# Design review: a nanobody against a colicin E3-like ribonuclease domain

A loop lysine, directly beside a glutamate of opposite charge, is the landmark of this site. The target is a colicin E3-like ribonuclease domain-containing protein from Pseudomonadota, and the binder is a 114-residue nanobody (VHH). All structures and binding outcomes here come from computational prediction and have not been measured.

Target sequence: MYKKDPEVQSHGHKQPPKFLPGFPDAKVVRGKTPYPGGKRKRWEMPDGKFLEWDYMHGEVEMYNKNGNHLGAFDPNKGEKVKNAKKDRNIKKYL

Starting nanobody: QVQLVESGGGLVQVGGSLRLSCVVSGSDFSESVVGWYRQAPGKRREMVADIFSDDVLDYAGSVKGRFTISRDNAKKTSYLQMNNVKPEDTGVYYCRLFYRGTYWGQGTQVTVSS

This is the structural model for those sequences.
Amino acid sequence: MYKKDPEVQSHGHKQPPKFLPGFPDAKVVRGKTPYPGGKRKRWEMPDGKFLEWDYMHGEVEMYNKNGNHLGAFDPNKGEKVKNAKKDRNIKKYL
Amino acid sequence: QVQLVESGGGLVQVGGSLRLSCVVSGSDFSESVVGWYRQAPGKRREMVADIFSDDVLDYAGSVKGRFTISRDNAKKTSYLQMNNVKPEDTGVYYCRLFYRGTYWGQGTQVTVSS
Repeated sequence: MYKKDPEVQSHGHKQPPKFLPGFPDAKVVRGKTPYPGGKRKRWEMPDGKFLEWDYMHGEVEMYNKNGNHLGAFDPNKGEKVKNAKKDRNIKKYL
Repeated sequence: QVQLVESGGGLVQVGGSLRLSCVVSGSDFSESVVGWYRQAPGKRREMVADIFSDDVLDYAGSVKGRFTISRDNAKKTSYLQMNNVKPEDTGVYYCRLFYRGTYWGQGTQVTVSS
């Protein structure tokens, strides 16, 4: 019987943390963006930006208040790890 | 210790121009998101512009086409060029740095007069 990798706990392999050390002012809000496991966990920042959990990579996707993608960030360091994708948005799920 | 010092605020006539500067010390400036936010009397602080480490730009709709944010990583400085200013641009402008949390400057007053 193989041991389960501690980073692999559910659909997409990585579970969202309870809080984001790299985003200490972010507040958990109702998730609205569909994914195969339900709705993506979402945080809202005081400036109106949103963060959504990437279950595959263990990162947070940042969106502006209009739903446009601003990049992916490390949840612990708060550093950009992937560039914005211009065709990615959450406008339908604000 | 992260410190942000804004400058360049003041009185400007409607239709005029003004350039704000923000010098940042004590951080990894090149890896951070730098922004300008403003607060008018009786209103909430709002985003004006953000510039990301990969030079992705995000502007408020009310300033797009009139304001330009830029950064100079060598000088650890962000600039906000304000052109064709309007009375609704009046307020306190804050430099904001995001890097493992949010840091604010003290603000610089911009007053647009006719």

Residues are numbered sequentially along each chain, without an antibody numbering scheme. Each candidate is made from, and compared with, the current lead, meaning the best design so far.

## The phenylalanines of CDR2 and CDR3

Variant F52V, in CDR2, is predicted to behave as a weaker binder than the starting design. Neither can be placed reliably on the target, so contacts cannot explain the difference. Valine offers much less hydrophobic surface than phenylalanine, which may matter here. The binder keeps F52.

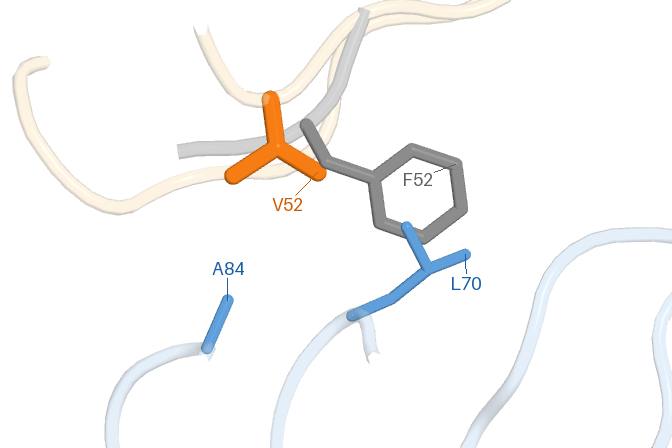
F52V near target L70 and A84, with the old binder laid onto the new pose, the old side chain in gray, the new one in orange and target residues in blue. Throughout, dashed lines are the polar contacts of just the one model drawn; the text counts only contacts that most of the models share.

In CDR3, F98L raises predicted binding. Where the starting design has no dependable placement, this candidate settles onto the target with L98 against the target's M45. Leucine is still hydrophobic but smaller and more flexible than phenylalanine, so it may fit beside the methionine where a ring does not. This candidate becomes the current lead.

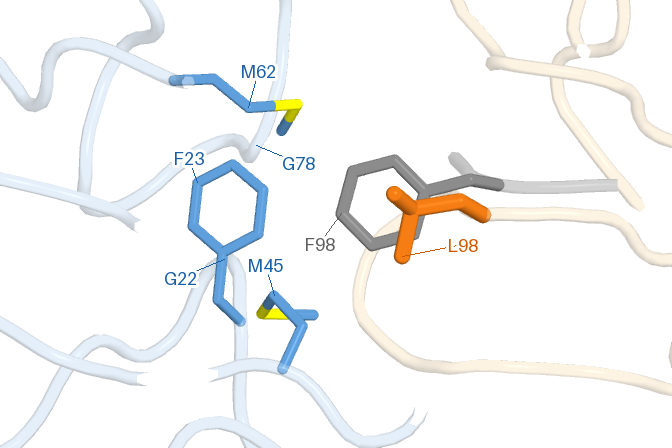
F98L with target G22, F23, M45, M62 and G78.

## CDR1 and CDR2 along the target's E79–K80 loop

Incorporating D54W in CDR2 is expected to reduce affinity sharply. The binder's D54 lies against target K80 and forms a salt bridge with it, whereas the tryptophan variant has no reliable binding mode. The mutation removes a negative charge and adds a large ring, and this candidate cannot separate the two effects. D54 stays.

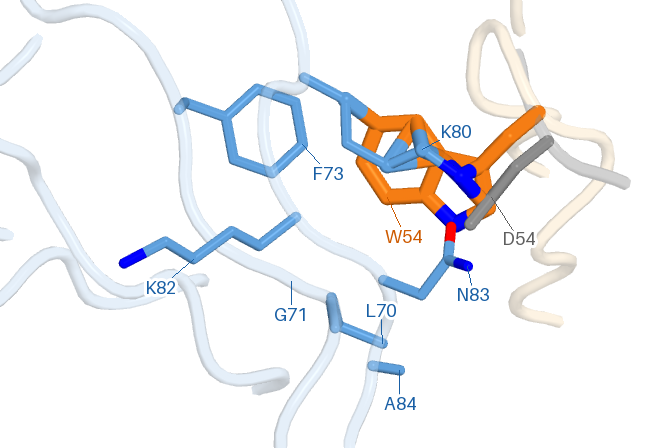
D54W with target residues including L70, F73, K80 and N83.

With E31L in CDR1, the nanobody is predicted to bind far better. Its E31 sits against target E79, putting like charges together, and leucine keeps that packing without the charge. Elsewhere, binder Y37 gains a hydrogen bond to target K49, and binder F52 comes to rest on target K80. The binder's D28 and D50 also lose their close approaches to target E79 and D47, respectively.

Relief of repulsion between acids is the likely cause, and it may let the whole nanobody seat more comfortably. E31L joins F98L in the current lead.

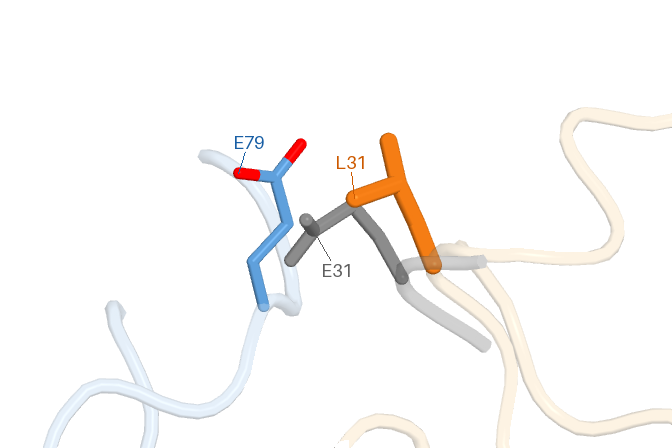
E31L beside target E79.

Variant S53P, in CDR2, is modelled as roughly equivalent to the current lead. Serine and proline alike only graze target K80. Binder V56 picks up packing with target A84 and binder R100 a salt bridge with target E79, while binder L31 and F52 lose their packing on target E79 and K80. These gains and losses plausibly cancel, and the mutation is not carried forward.

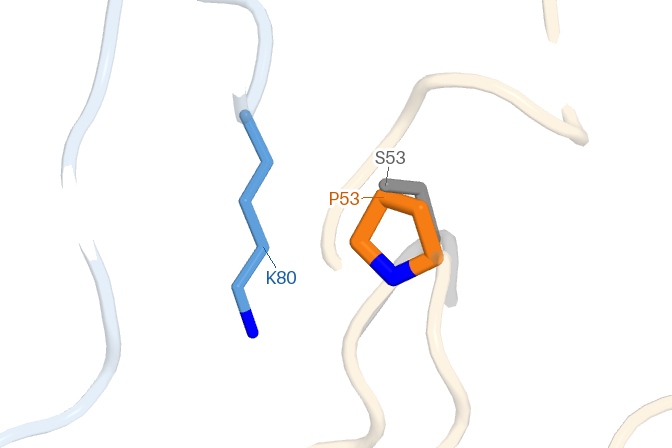
S53P beside target K80.

Here D54V greatly lowers predicted binding. Valine cannot reproduce the aspartate's salt bridge with target K80, and the nanobody's placement becomes uncertain. Because valine is close to aspartate in size, the bulk of tryptophan is unlikely to be the whole problem at this position. Lost charge is an explanation common to both, and the lead retains D54.

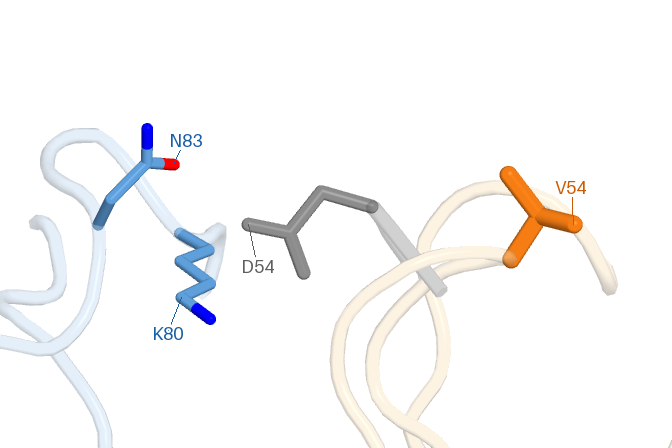
D54V laid onto the earlier design's pose, with target K80 and N83.

## Facing the target's strands and D47

Incorporating L98R in CDR3 is predicted to cost a great deal of affinity. In the current lead, L98 only brushes target M45, D47 and M62, yet with arginine no convincing complex forms. Pairing with D47 might look possible, but a long, charged side chain probably suits the neighboring methionines poorly. Together with the phenylalanine result, this suggests a space for a modest aliphatic residue. L98 remains.

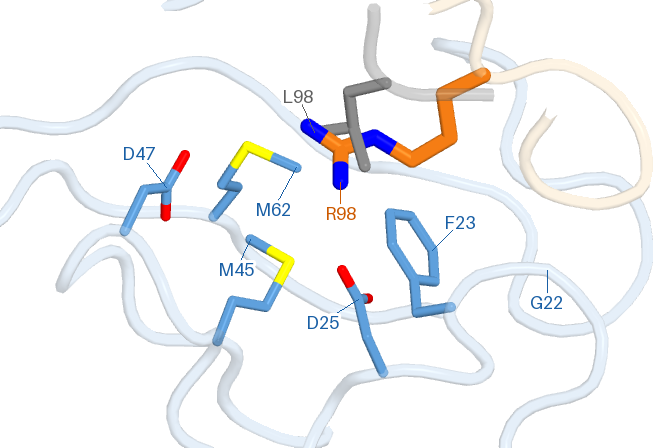
L98R with target residues including D25, M45, D47 and M62.

With F52W in CDR2, the nanobody is expected to bind much worse. F52 rests on a hydrophobic patch made by target M62, L70 and F73, and also against K80. The tryptophan variant cannot be positioned with confidence, perhaps because its larger ring does not fit. Valine also fares worse, though in the poorly defined starting design, so phenylalanine may be near the preferred size. It is kept.

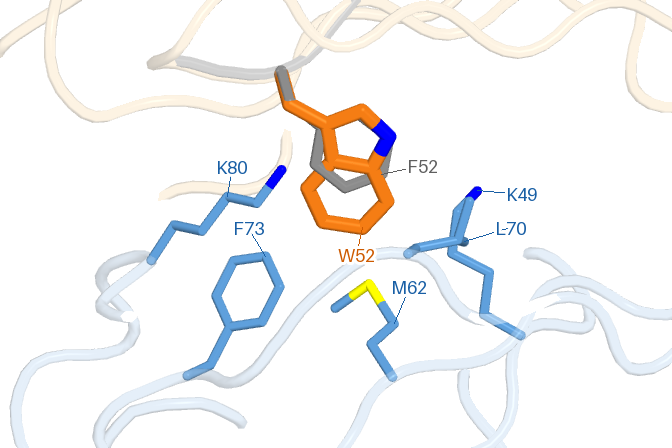
F52W laid onto the earlier design's pose, with target K49, M62, L70, F73 and K80.

Variant R96K, in CDR3, behaves as an improved binder in the prediction. Arginine forms a salt bridge with target D47 while sitting near the like charge of target K49. Lysine keeps both relationships and also packs against D47. The benefit therefore seems to come from a closer fit of the slimmer side chain, since the nearby positive charge is still there. R96K enters the current lead.

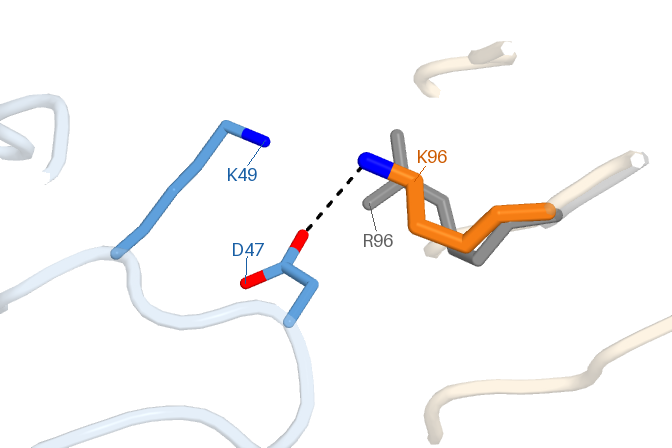
R96K with target D47 and K49.

## The CDRs around the target's K77–K80 stretch

In CDR2, D54E lowers computed binding steeply. Glutamate preserves the charge with which D54 pairs with target K80, yet the complex is no longer well defined. Charge alone is thus not enough. Taken with tryptophan and valine, the result suggests that this position needs a carboxylate at aspartate's short reach. The lead is unchanged.

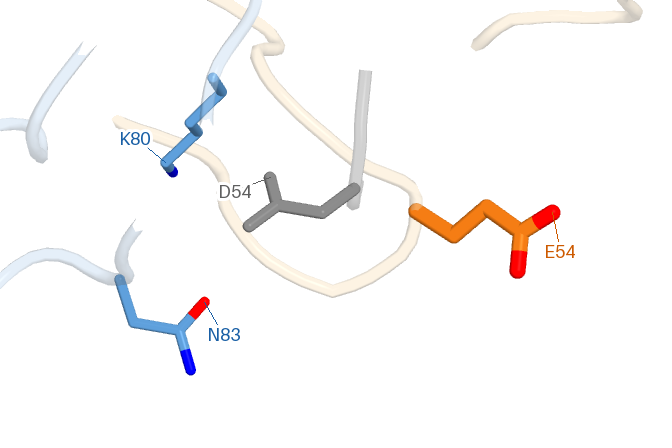
D54E laid onto the earlier design's pose, with target K80 and N83.

Incorporating R100Y in CDR3 is expected to weaken affinity severely. In the current lead, R100 lies along target K77, donates a hydrogen bond to its backbone and forms a salt bridge with target E79. With tyrosine, no trustworthy arrangement emerges. A rigid, neutral ring presumably cannot match arginine's combination of reach, charge and hydrogen bonding, so R100 stays.

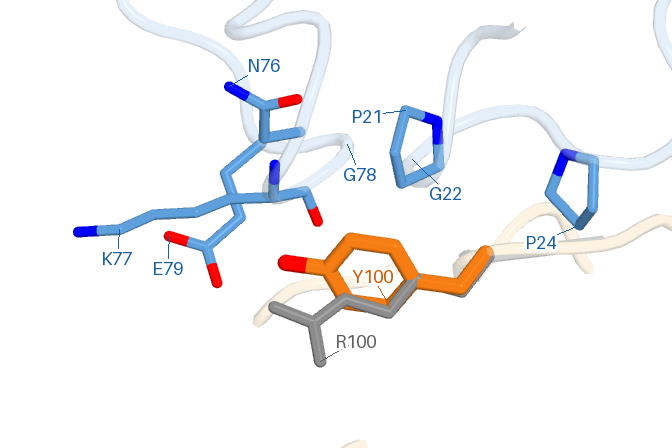
R100Y laid onto the earlier design's pose, with target residues including P24, K77, G78 and E79.

With S53A in CDR2, predicted binding is far worse. S53 makes only glancing contact with target K80, but removing its hydroxyl leaves the nanobody without a settled position. The contacts do not explain this. An effect on loop shape is possible, although proline's tolerance in an earlier lead argues against a simple need for the hydroxyl. Serine is retained.

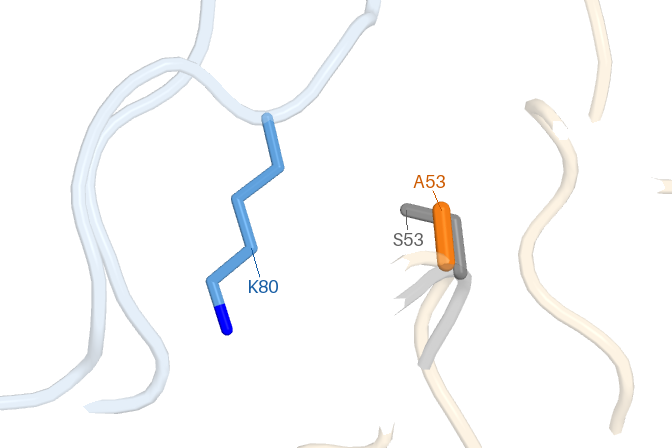
S53A beside target K80.

Variant L31V, in CDR1, is modelled as a heavily compromised binder. Valine still packs against target E79, as leucine does, and the contact changes appear elsewhere. Binder Y37 loses its hydrogen bond to target K49, binder T102 and W104 lose their packing on target P46 and D47, and binder D50 again approaches the like charge of target D47.

The shorter, beta-branched side chain may shift how the nanobody sits, so that a preserved local contact hides a poorer overall fit. The lead keeps L31.

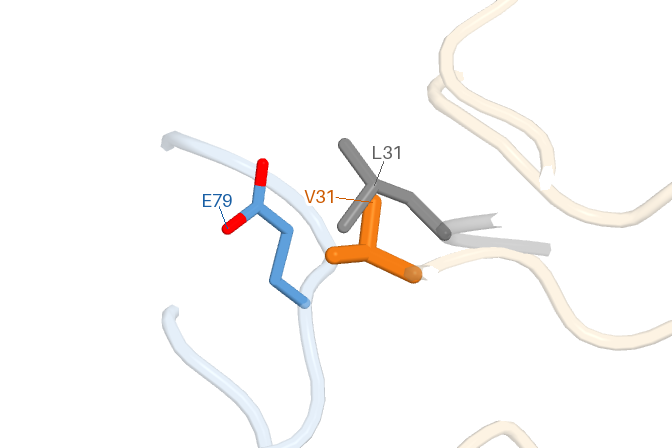
L31V beside target E79.

Here R100A causes a large drop in predicted binding. Alanine lacks the side chain that reaches the backbone of target K77 and pairs with target E79, and the binding mode becomes unresolved. Since a small residue and a large aromatic both fare badly, the loss of arginine's own interactions is a likelier cause than crowding. The mutation is dropped.

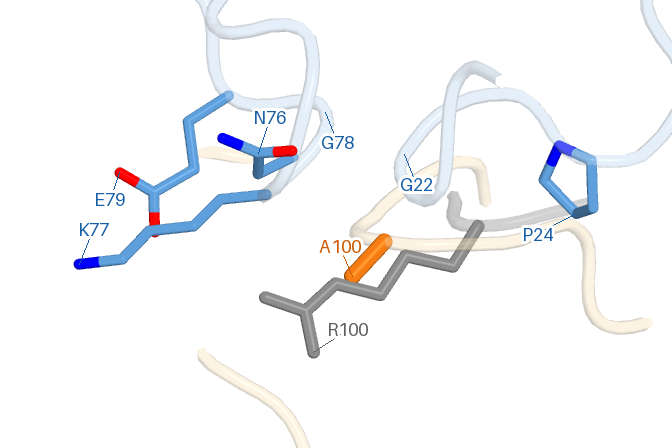
R100A with target residues including P24, K77, G78 and E79.

## The CDR2 edge near target K80

Incorporating V56L is predicted to boost affinity. The binder's V56 only skims target K80, whereas leucine reaches target L70 and A84 and packs against both. Binder F52 gives up its packing on K80, but the added hydrophobic contact appears to outweigh that loss. V56L is carried into the current lead.

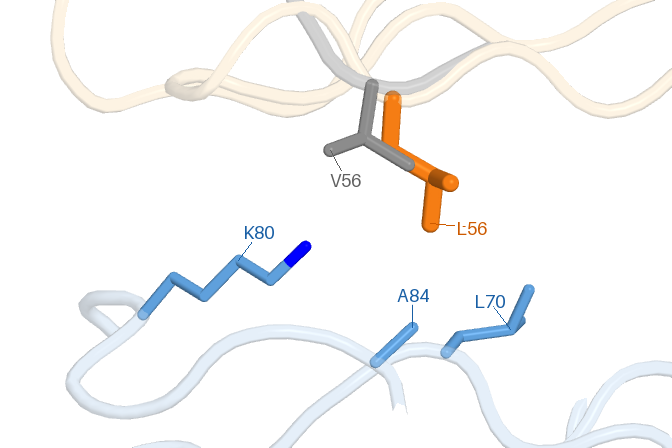
V56L with target L70, K80 and A84.

With S53N in place, the nanobody is expected to bind much more weakly. Serine's light touch on target K80 gives way to a complex that cannot be modelled reliably, and again the contacts offer little explanation. Size alone does not account for it, since alanine is also poor and proline is tolerated. A conformational preference of CDR2 remains a guess, and S53 stays.

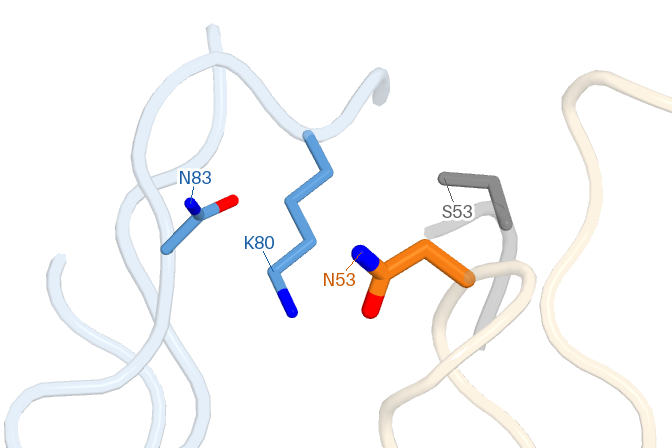
S53N laid onto the earlier design's pose, with target K80 and N83.

## The interface as a whole

The best design combines E31L, V56L, R96K and F98L. It is predicted to bind far better than the starting nanobody, and its interface is modelled with confidence.

Final nanobody: QVQLVESGGGLVQVGGSLRLSCVVSGSDFSLSVVGWYRQAPGKRREMVADIFSDDLLDYAGSVKGRFTISRDNAKKTSYLQMNNVKPEDTGVYYCKLLYRGTYWGQGTQVTVSS

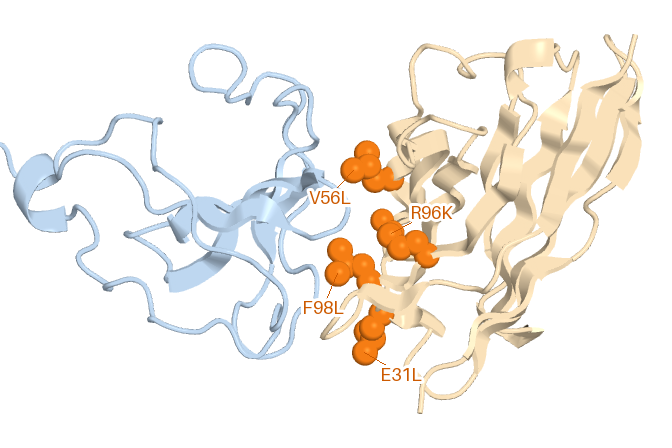
The whole final complex, with the target in pale blue, the binder in pale orange and the side chains that differ from the start as orange spheres.

The predictions favor closely sized hydrophobic side chains over the target's strands. Phenylalanine at binder position 52 covers target M62, L70 and F73, leucine at 56 reaches target L70 and A84, and leucine at 98 meets target M45. Opposite target E79, binder position 31 does best with a neutral side chain of leucine's length.

Around this core, they favor complementary charges with a particular reach: aspartate at binder position 54 for target K80, lysine at 96 for target D47, and arginine at 100 for the target's K77–E79 stretch. In the final model, R100 holds K77 through packing and a hydrogen bond to its backbone, without the earlier salt bridge to E79.

Other contacts are present but untested by mutation. Binder Y37 and D50 engage target K49, binder V33 meets target F73, binder D58 and Y99 hydrogen-bond to target N64 and E79, and binder T102 and W104 cover target D25, P46 and D47.

The predictions argue against glutamate or the shorter valine at binder position 31, a ring or a positive charge at 98, and resizing F52. They also disfavor every tested replacement of D54 and R100, even the conservative D54E. Position 53 is best left as serine, with proline the only tolerated alternative seen, even though it makes so little contact with the target.